Self-test: reading a strand-and-helix binder against a lipoyl-binding domain

One arginine stands out on this target's binding site, because most of the charged side chains around it are acidic. A binder here has to live beside that single positive charge while answering several negative ones. The target is a lipoyl-binding domain-containing protein from Pirellulaceae, and the binder is a 94-residue minibinder. The two chains at the outset are these.

Target sequence: MPHVPLLLADLDLGDIPVLACSWLADQGSRVVEGDRLLEVVAGEVSVDLAAPASGRLVQRCVGPEEPLAIGQVLAVILTGDELS
Starting binder sequence: GELNITETVRYADGDVVETVYTDENPEVVEVDITRRVVQVDLDVNVNGPVMQYRMLAPEGEEAEDLEEENRVLFIARDVVRRIIERWEREQAQQ

Predicted complex (target, then binder):
Amino acid sequence: MPHVPLLLADLDLGDIPVLACSWLADQGSRVVEGDRLLEVVAGEVSVDLAAPASGRLVQRCVGPEEPLAIGQVLAVILTGDELS
Amino acid sequence: GELNITETVRYADGDVVETVYTDENPEVVEVDITRRVVQVDLDVNVNGPVMQYRMLAPEGEEAEDLEEENRVLFIARDVVRRIIERWEREQAQQ
Repeated sequence: MPHVPLLLADLDLGDIPVLACSWLADQGSRVVEGDRLLEVVAGEVSVDLAAPASGRLVQRCVGPEEPLAIGQVLAVILTGDELS
Repeated sequence: GELNITETVRYADGDVVETVYTDENPEVVEVDITRRVVQVDLDVNVNGPVMQYRMLAPEGEEAEDLEEENRVLFIARDVVRRIIERWEREQAQQ
């Protein structure tokens, strides 16, 4: 099963810079599609980004206050539904 | 996989108003700007996992100008309009 990246999508917030804020799941933990993984902030807006697939969160690629770009890889999930 | 956006507006007086936008009812409706908004949440489901937006008014802000105090509501509504417009463009290209 492949690695599935969490990419930053366009959040429709105009030109406001998007910053990583806090991780909501631990590296190495199991996650389910739709689980909240990373809180990002843009000005007065917070957005919780969800796991794009179920699996193990094997890499958290960004840290707090880091400026983010659309299309940037934020996390990597190893899909392997029977790994527990 | 259809358009579904749930907007929840929480007012300082404790009232909570929910508005749902769908591909059958995508029109953004007017909101009550005569009351102070303290928080707006958007649950956005467009062909994927739900993205959860939160817009929280800063604590301690004075309510001298309701338009300025309620800017999180206008930010949320701009987001809703942008999402709907993008979705409509994608549908027109099918």

The arginine is the target's Arg36. The acids near it include Glu39, Glu44 and Asp48, with Asp10 and Asp12 on a loop, and between them lie greasy residues such as Leu11, Leu13, Val45 and Val47. The binder meets this surface with two elements. Its strand 4 runs beside the target strand holding Ser46 and Asp48, and its helix 1 lies over Glu44 and the Asp12 loop. Structures and outcomes alike are computed by a prediction model that scores the interface, and no experiment has confirmed any of them.

Each question changes the incumbent, meaning the best design so far. Try to answer before reading on.

Q: Good or bad for binding: Q52R?

A: Neither good nor bad; the design is predicted to match the incumbent, which stays. Gln52 sits on strand 4, where its backbone hydrogen-bonds with the backbone of target Asp48. Arg52 keeps that pairing but brings a positive charge close to target Arg36. Nearby, the binder's Met51 now rests on Leu11. The like charges probably offer no benefit, while the preserved backbone pairing may explain why little is lost.

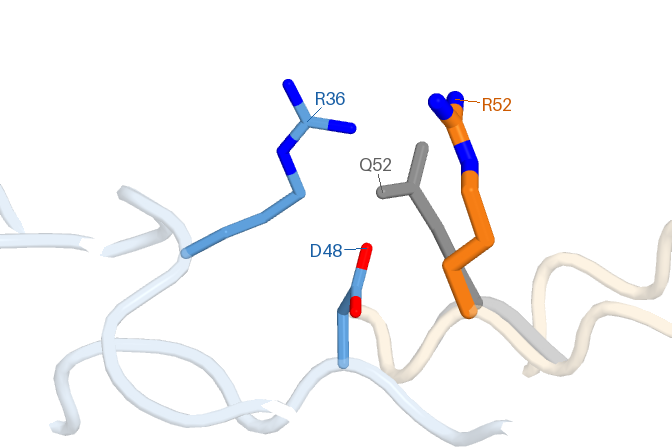
Close-up of Q52R with target residues Arg36 and Asp48; the old side chain is gray, the new one orange and the target blue. The close-ups each come from a single predicted structure, whose polar contacts are dashed; some don't hold up in repeat predictions, and the text doesn't count them.

Q: Would Y53F + V72N + V79Y hurt how this binder sticks to the target?

A: Yes, it's predicted to hurt, and by a wide margin, so the incumbent stays. In the incumbent, Tyr53 on strand 4 hydrogen-bonds through its side chain to the backbone of target Leu11 and lies against Val45 and Val47. On helix 1, Val72 only grazes Glu44, while Val79 rests on Asp12. The model finds no reliable placement for the changed design, so its new contacts can't be read, and the three substitutions can't be told apart.

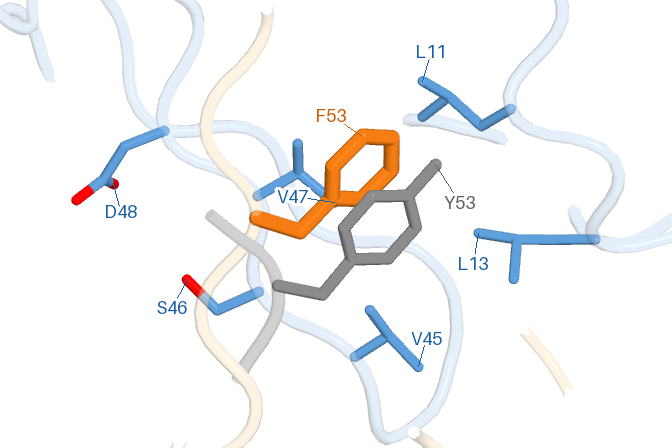
Close-up of Y53F, from the design that also carries V72N and V79Y, with target residues Leu11, Leu13, Val45, Ser46, Val47 and Asp48.

Q: Up, down, or flat: binding after Y53F on its own?

A: Down, by prediction, though less steeply than in the previous design; the incumbent stays. Phe53 still lies against target Leu11 and Val47, but the hydrogen bond to the backbone of Leu11 is gone, as is the contact with Val45. Phenylalanine is tyrosine without the hydroxyl, so the likely cost is that lost polar contact. The ring alone does not seem to make up for it.

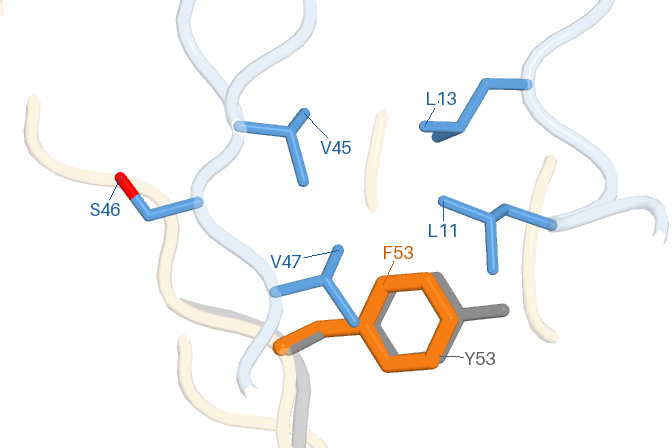
Close-up of Y53F with target residues Leu11, Leu13, Val45, Ser46 and Val47.

Q: Summarise the binding consequence of the R71H variant for the target.

A: Unaltered binding, as far as the model can tell, and the incumbent is kept. Arg71 on helix 1 lies against target Glu44 and forms a salt bridge with it. His71 stays against the same glutamate and replaces the salt bridge with a hydrogen bond. Both side chains can make a polar contact with an acid, which may be why the exchange costs so little.

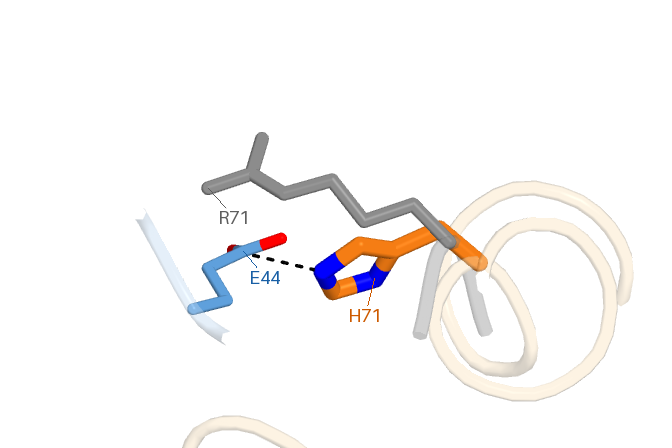
Close-up of R71H with target residue Glu44.

Q: Could you give me your best estimate of whether V79M strengthens, weakens or preserves binding to the target?

A: Weakens, by this estimate, and heavily; the incumbent stays. Val79, on helix 1, rests on target Asp12. Met79 shifts to Leu13 instead. Contact between two greasy side chains would normally look favorable, so the contacts don't explain so large a predicted loss. Methionine is longer and more flexible than valine, and that may matter here, but this is only a guess.

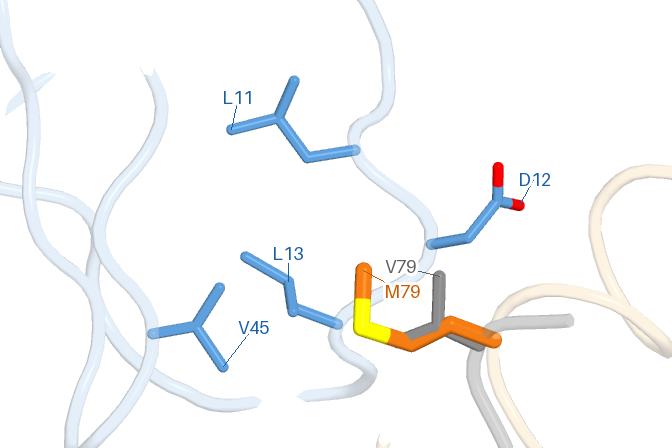
Close-up of V79M with target residues Leu11, Asp12, Leu13 and Val45.

Q: Good or bad for binding: Y53F + I75R + R82L?

A: Bad, with a large predicted drop, and the incumbent stays. Besides the Tyr53 contacts already described, this design alters Ile75, which only skims target Glu44 and Val45, and Arg82, which lies against Asp12. Both are on helix 1. The model gives no trustworthy placement for the result. Y53F was harmful alone, but the drop here is larger, and how I75R and R82L share the rest is unknown.

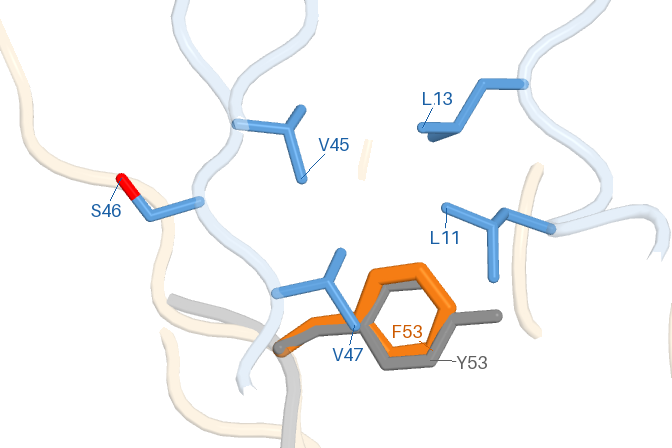
Close-up of Y53F, from the design with I75R and R82L, laid onto the earlier design's pose with target residues Leu11, Leu13, Val45, Ser46 and Val47.

Q: Would M51A hurt how this binder sticks to the target?

A: No, it should help, actually: the design is predicted to be better than the incumbent and replaces it, so Ala51 is carried forward. Met51, at the start of strand 4, made only light contact with target Leu11 and Asp48. Ala51 is just as light a presence, near Val47, Asp48 and Leu49. What appears is a backbone-to-backbone hydrogen bond between the neighboring Val50 and target Ala50. The smaller side chain may make that pairing easier, though this is an inference.

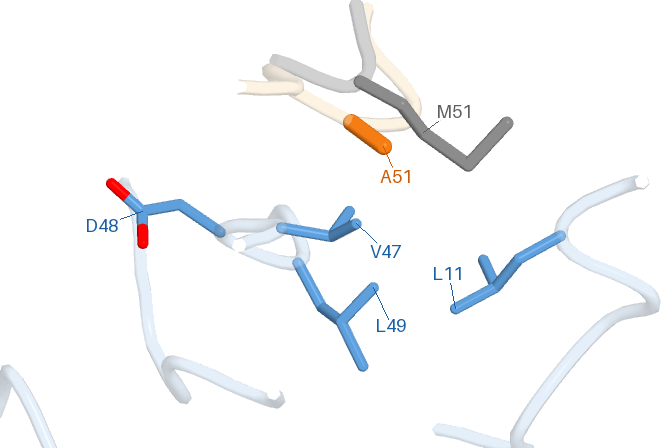
Close-up of M51A with target residues Leu11, Val47, Asp48 and Leu49.

Q: Up, down, or flat: binding after V79I?

A: Flat, by prediction, so the incumbent with Ala51 stays. Val79 now rests on both Asp12 and Leu13 of the target. Ile79 keeps Leu13, drops Asp12 and reaches Val45. Elsewhere, the binder's Arg86 gains a hydrogen bond to the backbone of Asp10, while Arg71 no longer lies against Glu44. Isoleucine is only slightly larger than valine and just as greasy, so these gains and losses may roughly cancel.

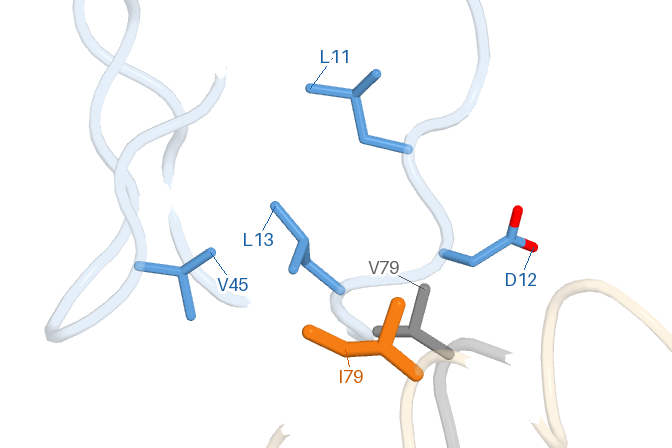
Close-up of V79I with target residues Leu11, Asp12, Leu13 and Val45.

Q: Summarise the binding consequence of the Y53N + R71E + I83L variant for the target.

A: Reduced binding, strongly so in the prediction; the incumbent stays. Three contact points change together: Tyr53 with its bond to Leu11, Arg71 with its salt bridge to Glu44, and Ile83, a helix 1 residue resting on Asp12. No dependable placement emerges. R71E sets a negative charge where the target already has one, a plausible source of repulsion, but the design can't show how much each substitution contributes.

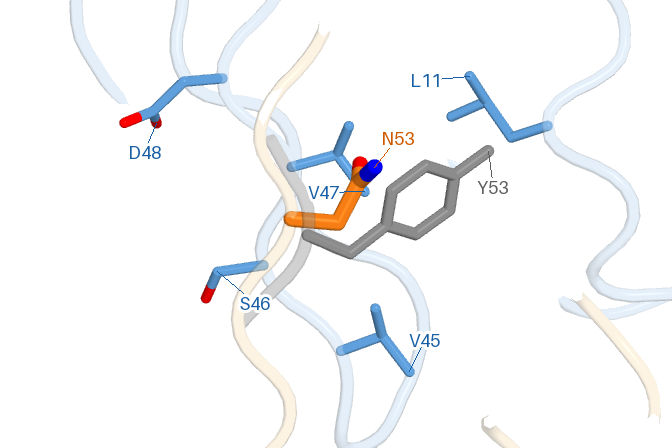
Close-up of Y53N, from the design with R71E and I83L, laid onto the earlier design's pose with target residues Leu11, Val45, Ser46, Val47 and Asp48.

Q: Could you give me your best estimate of whether Q52N strengthens, weakens or preserves binding to the target?

A: Weakens, by this estimate, and the incumbent stays. Gln52 lies against target Arg36 while its backbone pairs with that of Asp48. Asn52 keeps both and even adds a hydrogen bond to Arg36. Two contacts vanish elsewhere: the binder's Pro49 with Gly34, and Val79 with Asp12. On the local contacts alone one might expect a gain, so they do not explain the predicted loss.

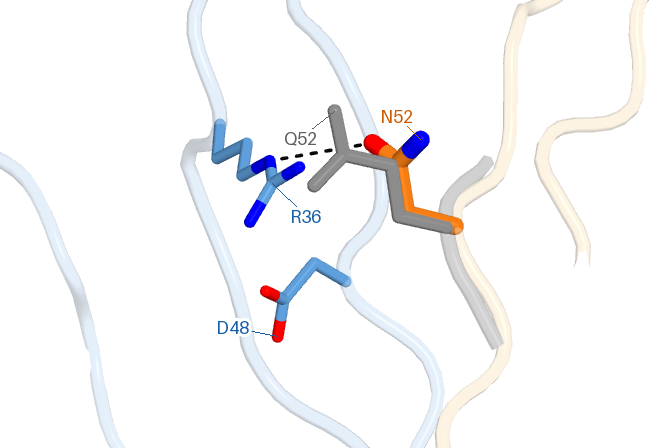
Close-up of Q52N with target residues Arg36 and Asp48.

Q: Good or bad for binding: Y53V + R54Q + R71M?

A: Bad, by a wide predicted margin; the incumbent stays. Val53 keeps only Val47 and loses the hydrogen bond to Leu11. Arg54, on strand 4, had salt bridges to Glu39 and Asp48 despite sitting near Arg36; Gln54 keeps just the backbone pairing with Ser46. Met71 holds no lasting contact. Arg82 gains a salt bridge with Asp12, Arg86 a hydrogen bond to the backbone of Asp10, and Pro49 a contact with Glu33, while Val79 loses Asp12. Losing two positive charges on an acidic site probably hurts, but the shares are not separable.

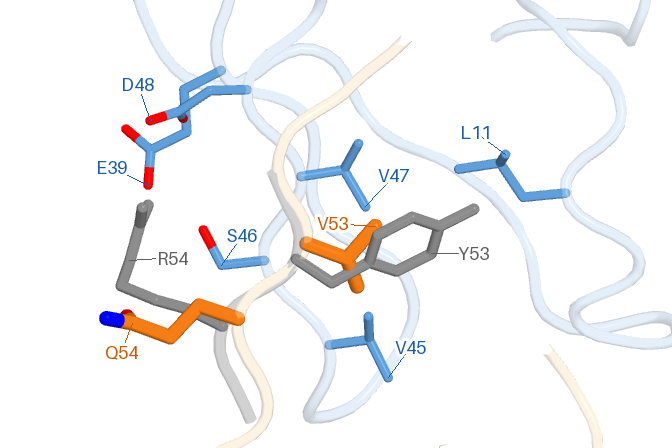
Close-up of Y53V and R54Q, from the design with R71M, with target residues Leu11, Glu39, Val45, Ser46, Val47 and Asp48.

Q: Would Q52F hurt how this binder sticks to the target?

A: No, likely no real effect: the prediction is level with the incumbent, which stays. Phe52 rests on target Arg36 and adds Asp48, with the backbone pairing to Asp48 intact. Pro49 loses Gly34 and Val79 loses Asp12, the same two losses seen with Q52N. An aromatic ring can sit comfortably against an arginine, which may help offset them.

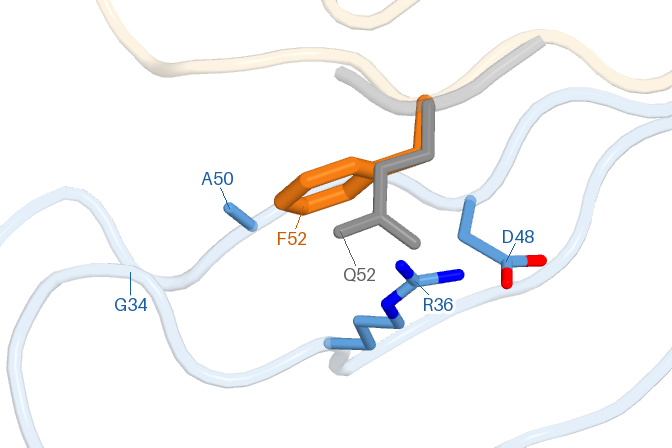
Close-up of Q52F with target residues Gly34, Arg36, Asp48 and Ala50.

Q: Up, down, or flat: binding after Q52L + R71K + I83F?

A: Down, and far down in the prediction; the incumbent stays. Leu52 keeps both the contact with Arg36 and the backbone pairing with Asp48, and Phe83 still rests on Asp12. Lys71, however, has no lasting contact with Glu44, although it carries the same charge as the arginine it replaces. Val79 also loses Asp12. The missing salt bridge is the clearest change, but no single substitution can be blamed.

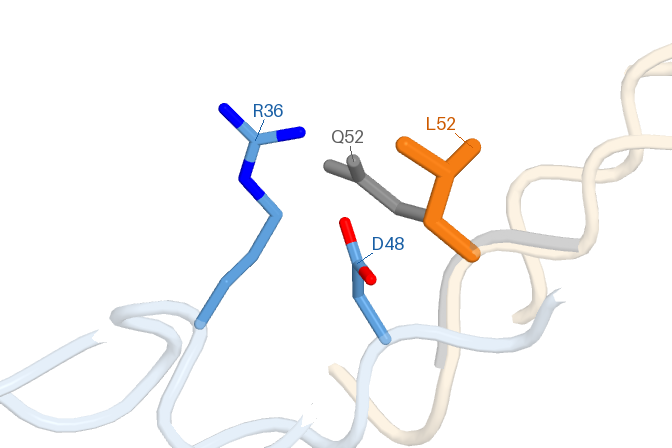
Close-up of Q52L, from the design with R71K and I83F, with target residues Arg36 and Asp48.

Q: Summarise the binding consequence of the R54N + V79W + R82K variant for the target.

A: Reduced binding, with a large predicted loss, so the incumbent stays. Asn54 retains the backbone pairing with Ser46 but not the salt bridges to Glu39 and Asp48. Trp79 hydrogen-bonds to the backbone of Asp12 and lies against Leu13 and Val45. Lys82 still touches Asp12 but loses the bond Arg82 made to its backbone. Tyr53 also loses its hydrogen bond to Leu11, and Arg71 its packing on Glu44. The new tryptophan contacts evidently don't compensate, though the causes remain mixed.

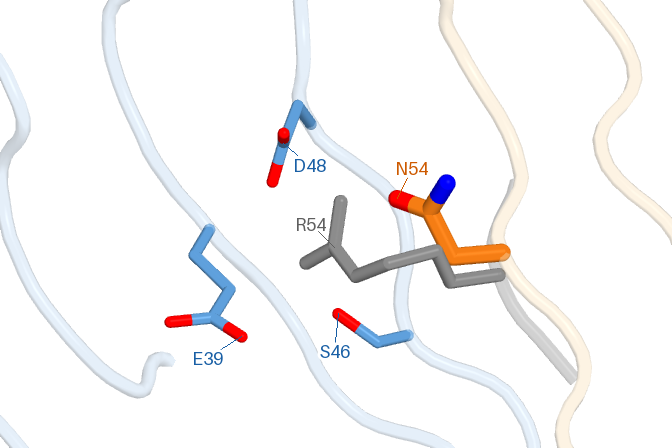
Close-up of R54N, from the design with V79W and R82K, with target residues Glu39, Ser46 and Asp48.

Q: Could you give me your best estimate of whether E7Q strengthens, weakens or preserves binding to the target?

A: Preserves it, by this estimate, and the incumbent stays. Glu7 is on strand 1 and has no lasting contact with the target, and neither does Gln7. The substitution removes a negative charge, but apparently too far from the interface to matter.

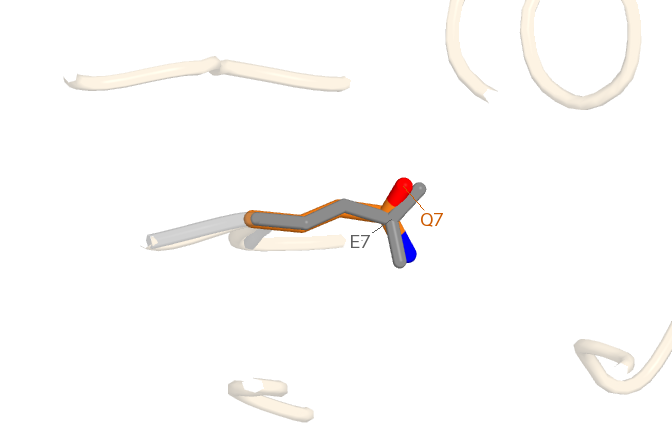
Close-up of E7Q, with no target residue close enough to be drawn.

Q: Good or bad for binding: Y53W + R54L + R82P?

A: Bad, and severely so in the prediction; the incumbent stays. The design gives up Tyr53's hydrogen bond to Leu11, Arg54's salt bridges to Glu39 and Asp48, and Arg82's bond to the backbone of Asp12. The model offers no firm placement for the replacements. Proline is also a poor fit within a helix, where position 82 sits, so the helix itself may suffer, but the three effects stay entangled.

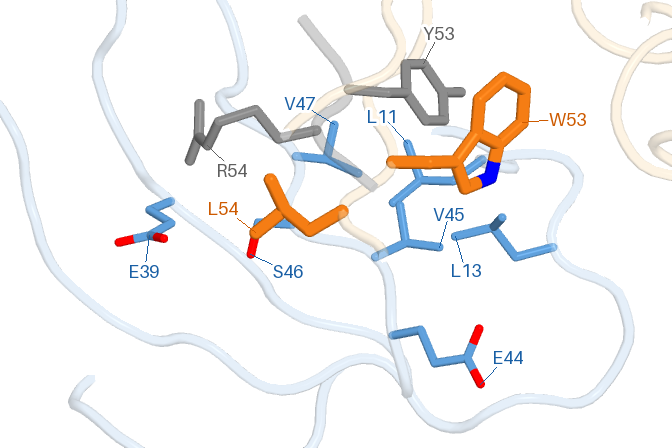
Close-up of Y53W and R54L, from the design with R82P, laid onto the earlier design's pose with target residues Leu11, Leu13, Glu39, Glu44, Val45, Ser46 and Val47.

Q: Would R82Y hurt how this binder sticks to the target?

A: Yes, it's predicted to hurt, and badly, even as a lone substitution; the incumbent stays. Arg82 lies against target Asp12 and hydrogen-bonds to its backbone. With Tyr82 the model no longer settles on a reliable placement. Tyrosine lacks arginine's positive charge, which probably suits the acidic Asp12 loop, and that is the simplest reading.

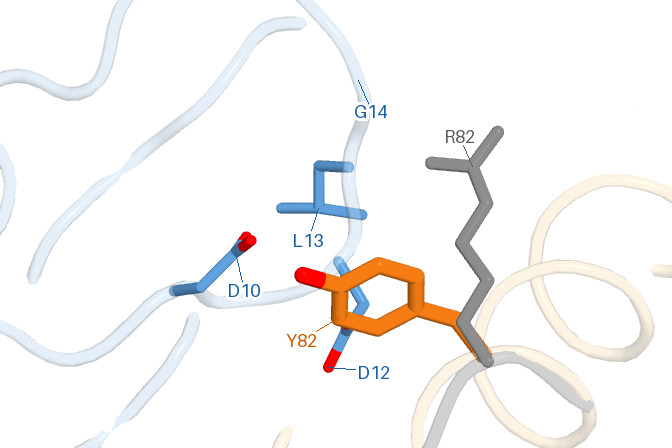
Close-up of R82Y laid onto the earlier design's pose with target residues Asp10, Asp12, Leu13 and Gly14.

Q: Up, down, or flat: binding after T19I + Q52F + V79I?

A: Up, by prediction: the design beats the incumbent and replaces it, so all three substitutions join Ala51. Phe52 rests on Arg36 and Asp48 and keeps the backbone pairing. Ile79 trades Asp12 for Val45 while holding Leu13, and Arg71 loses its packing on Glu44. Residue 19, on strand 2, touches nothing on the target before or after. Q52F and V79I were each flat alone, and T19I has no test of its own, so the contacts don't show where the gain comes from.

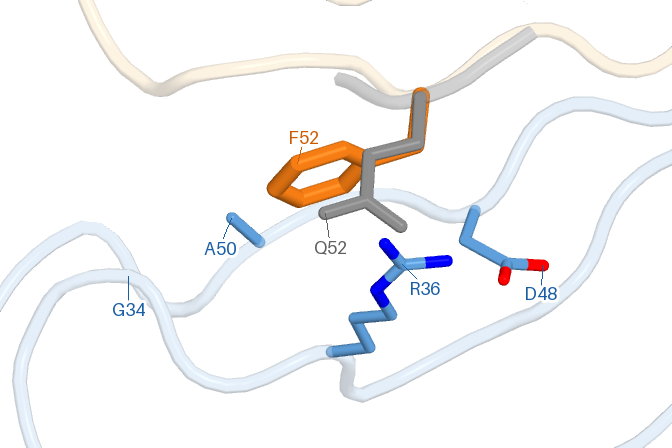
Close-up of Q52F, from the design with T19I and V79I, with target residues Gly34, Arg36, Asp48 and Ala50.

Q: Summarise the binding consequence of the V72I variant for the target.

A: Unaltered binding, by prediction, so the incumbent keeps its place. Val72 on helix 1 only skims target Glu44, and Ile72 does the same. Tyr53 loses its packing on Leu11, without a visible penalty. The two side chains are similar in size and greasiness, so a small effect is unsurprising.

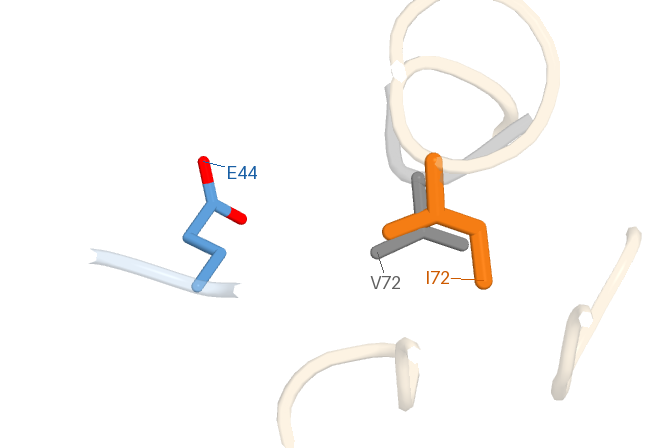
Close-up of V72I with target residue Glu44.

The overall best is therefore the incumbent from the T19I + Q52F + V79I design, which differs from the start by those three substitutions and M51A. It is predicted to bind better than the starting design.

Final binder sequence: GELNITETVRYADGDVVEIVYTDENPEVVEVDITRRVVQVDLDVNVNGPVAFYRMLAPEGEEAEDLEEENRVLFIARDIVRRIIERWEREQAQQ

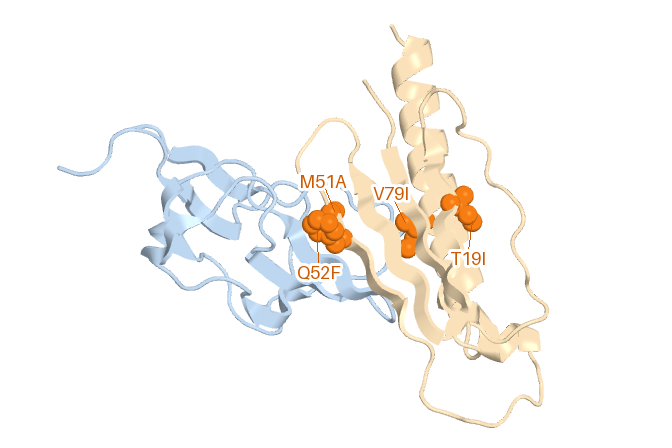
The whole final complex, with the target pale blue, the binder pale orange and the side chains that differ from the start shown as orange spheres.

What does this target want from a binder? The predictions favor a strand that pairs with the target's backbone at Ser46, Asp48 and Ala50, and a helix that brings positive charge to the acids. At position 53 they favor tyrosine, whose ring meets the greasy patch while its hydroxyl reaches the backbone of Leu11; phenylalanine alone is worse, and asparagine, valine and tryptophan appear only in failing combinations. Position 82 appears to need arginine near Asp12, since tyrosine alone is very costly, while leucine, lysine and proline were tried only in company. Arginine at 54 answers Glu39 and Asp48, and every design that removes it does far worse, though never as a lone change.

Position 71 needs a polar partner for Glu44: arginine and histidine come out level, while glutamate, methionine and lysine occur only in losing mixtures. Position 79 favors a compact, branched greasy side chain, valine or isoleucine; methionine alone is strongly disfavored, and tyrosine and tryptophan fail in combinations. Position 52, beside Arg36, accepts glutamine, arginine or phenylalanine, but asparagine is worse, and leucine is untested alone. Alanine is preferred to methionine at 51. Above all, the predictions advise against stripping positive charge from the face that meets the acids, and against judging a substitution by its contact count alone, since several designs gained contacts and still fell behind.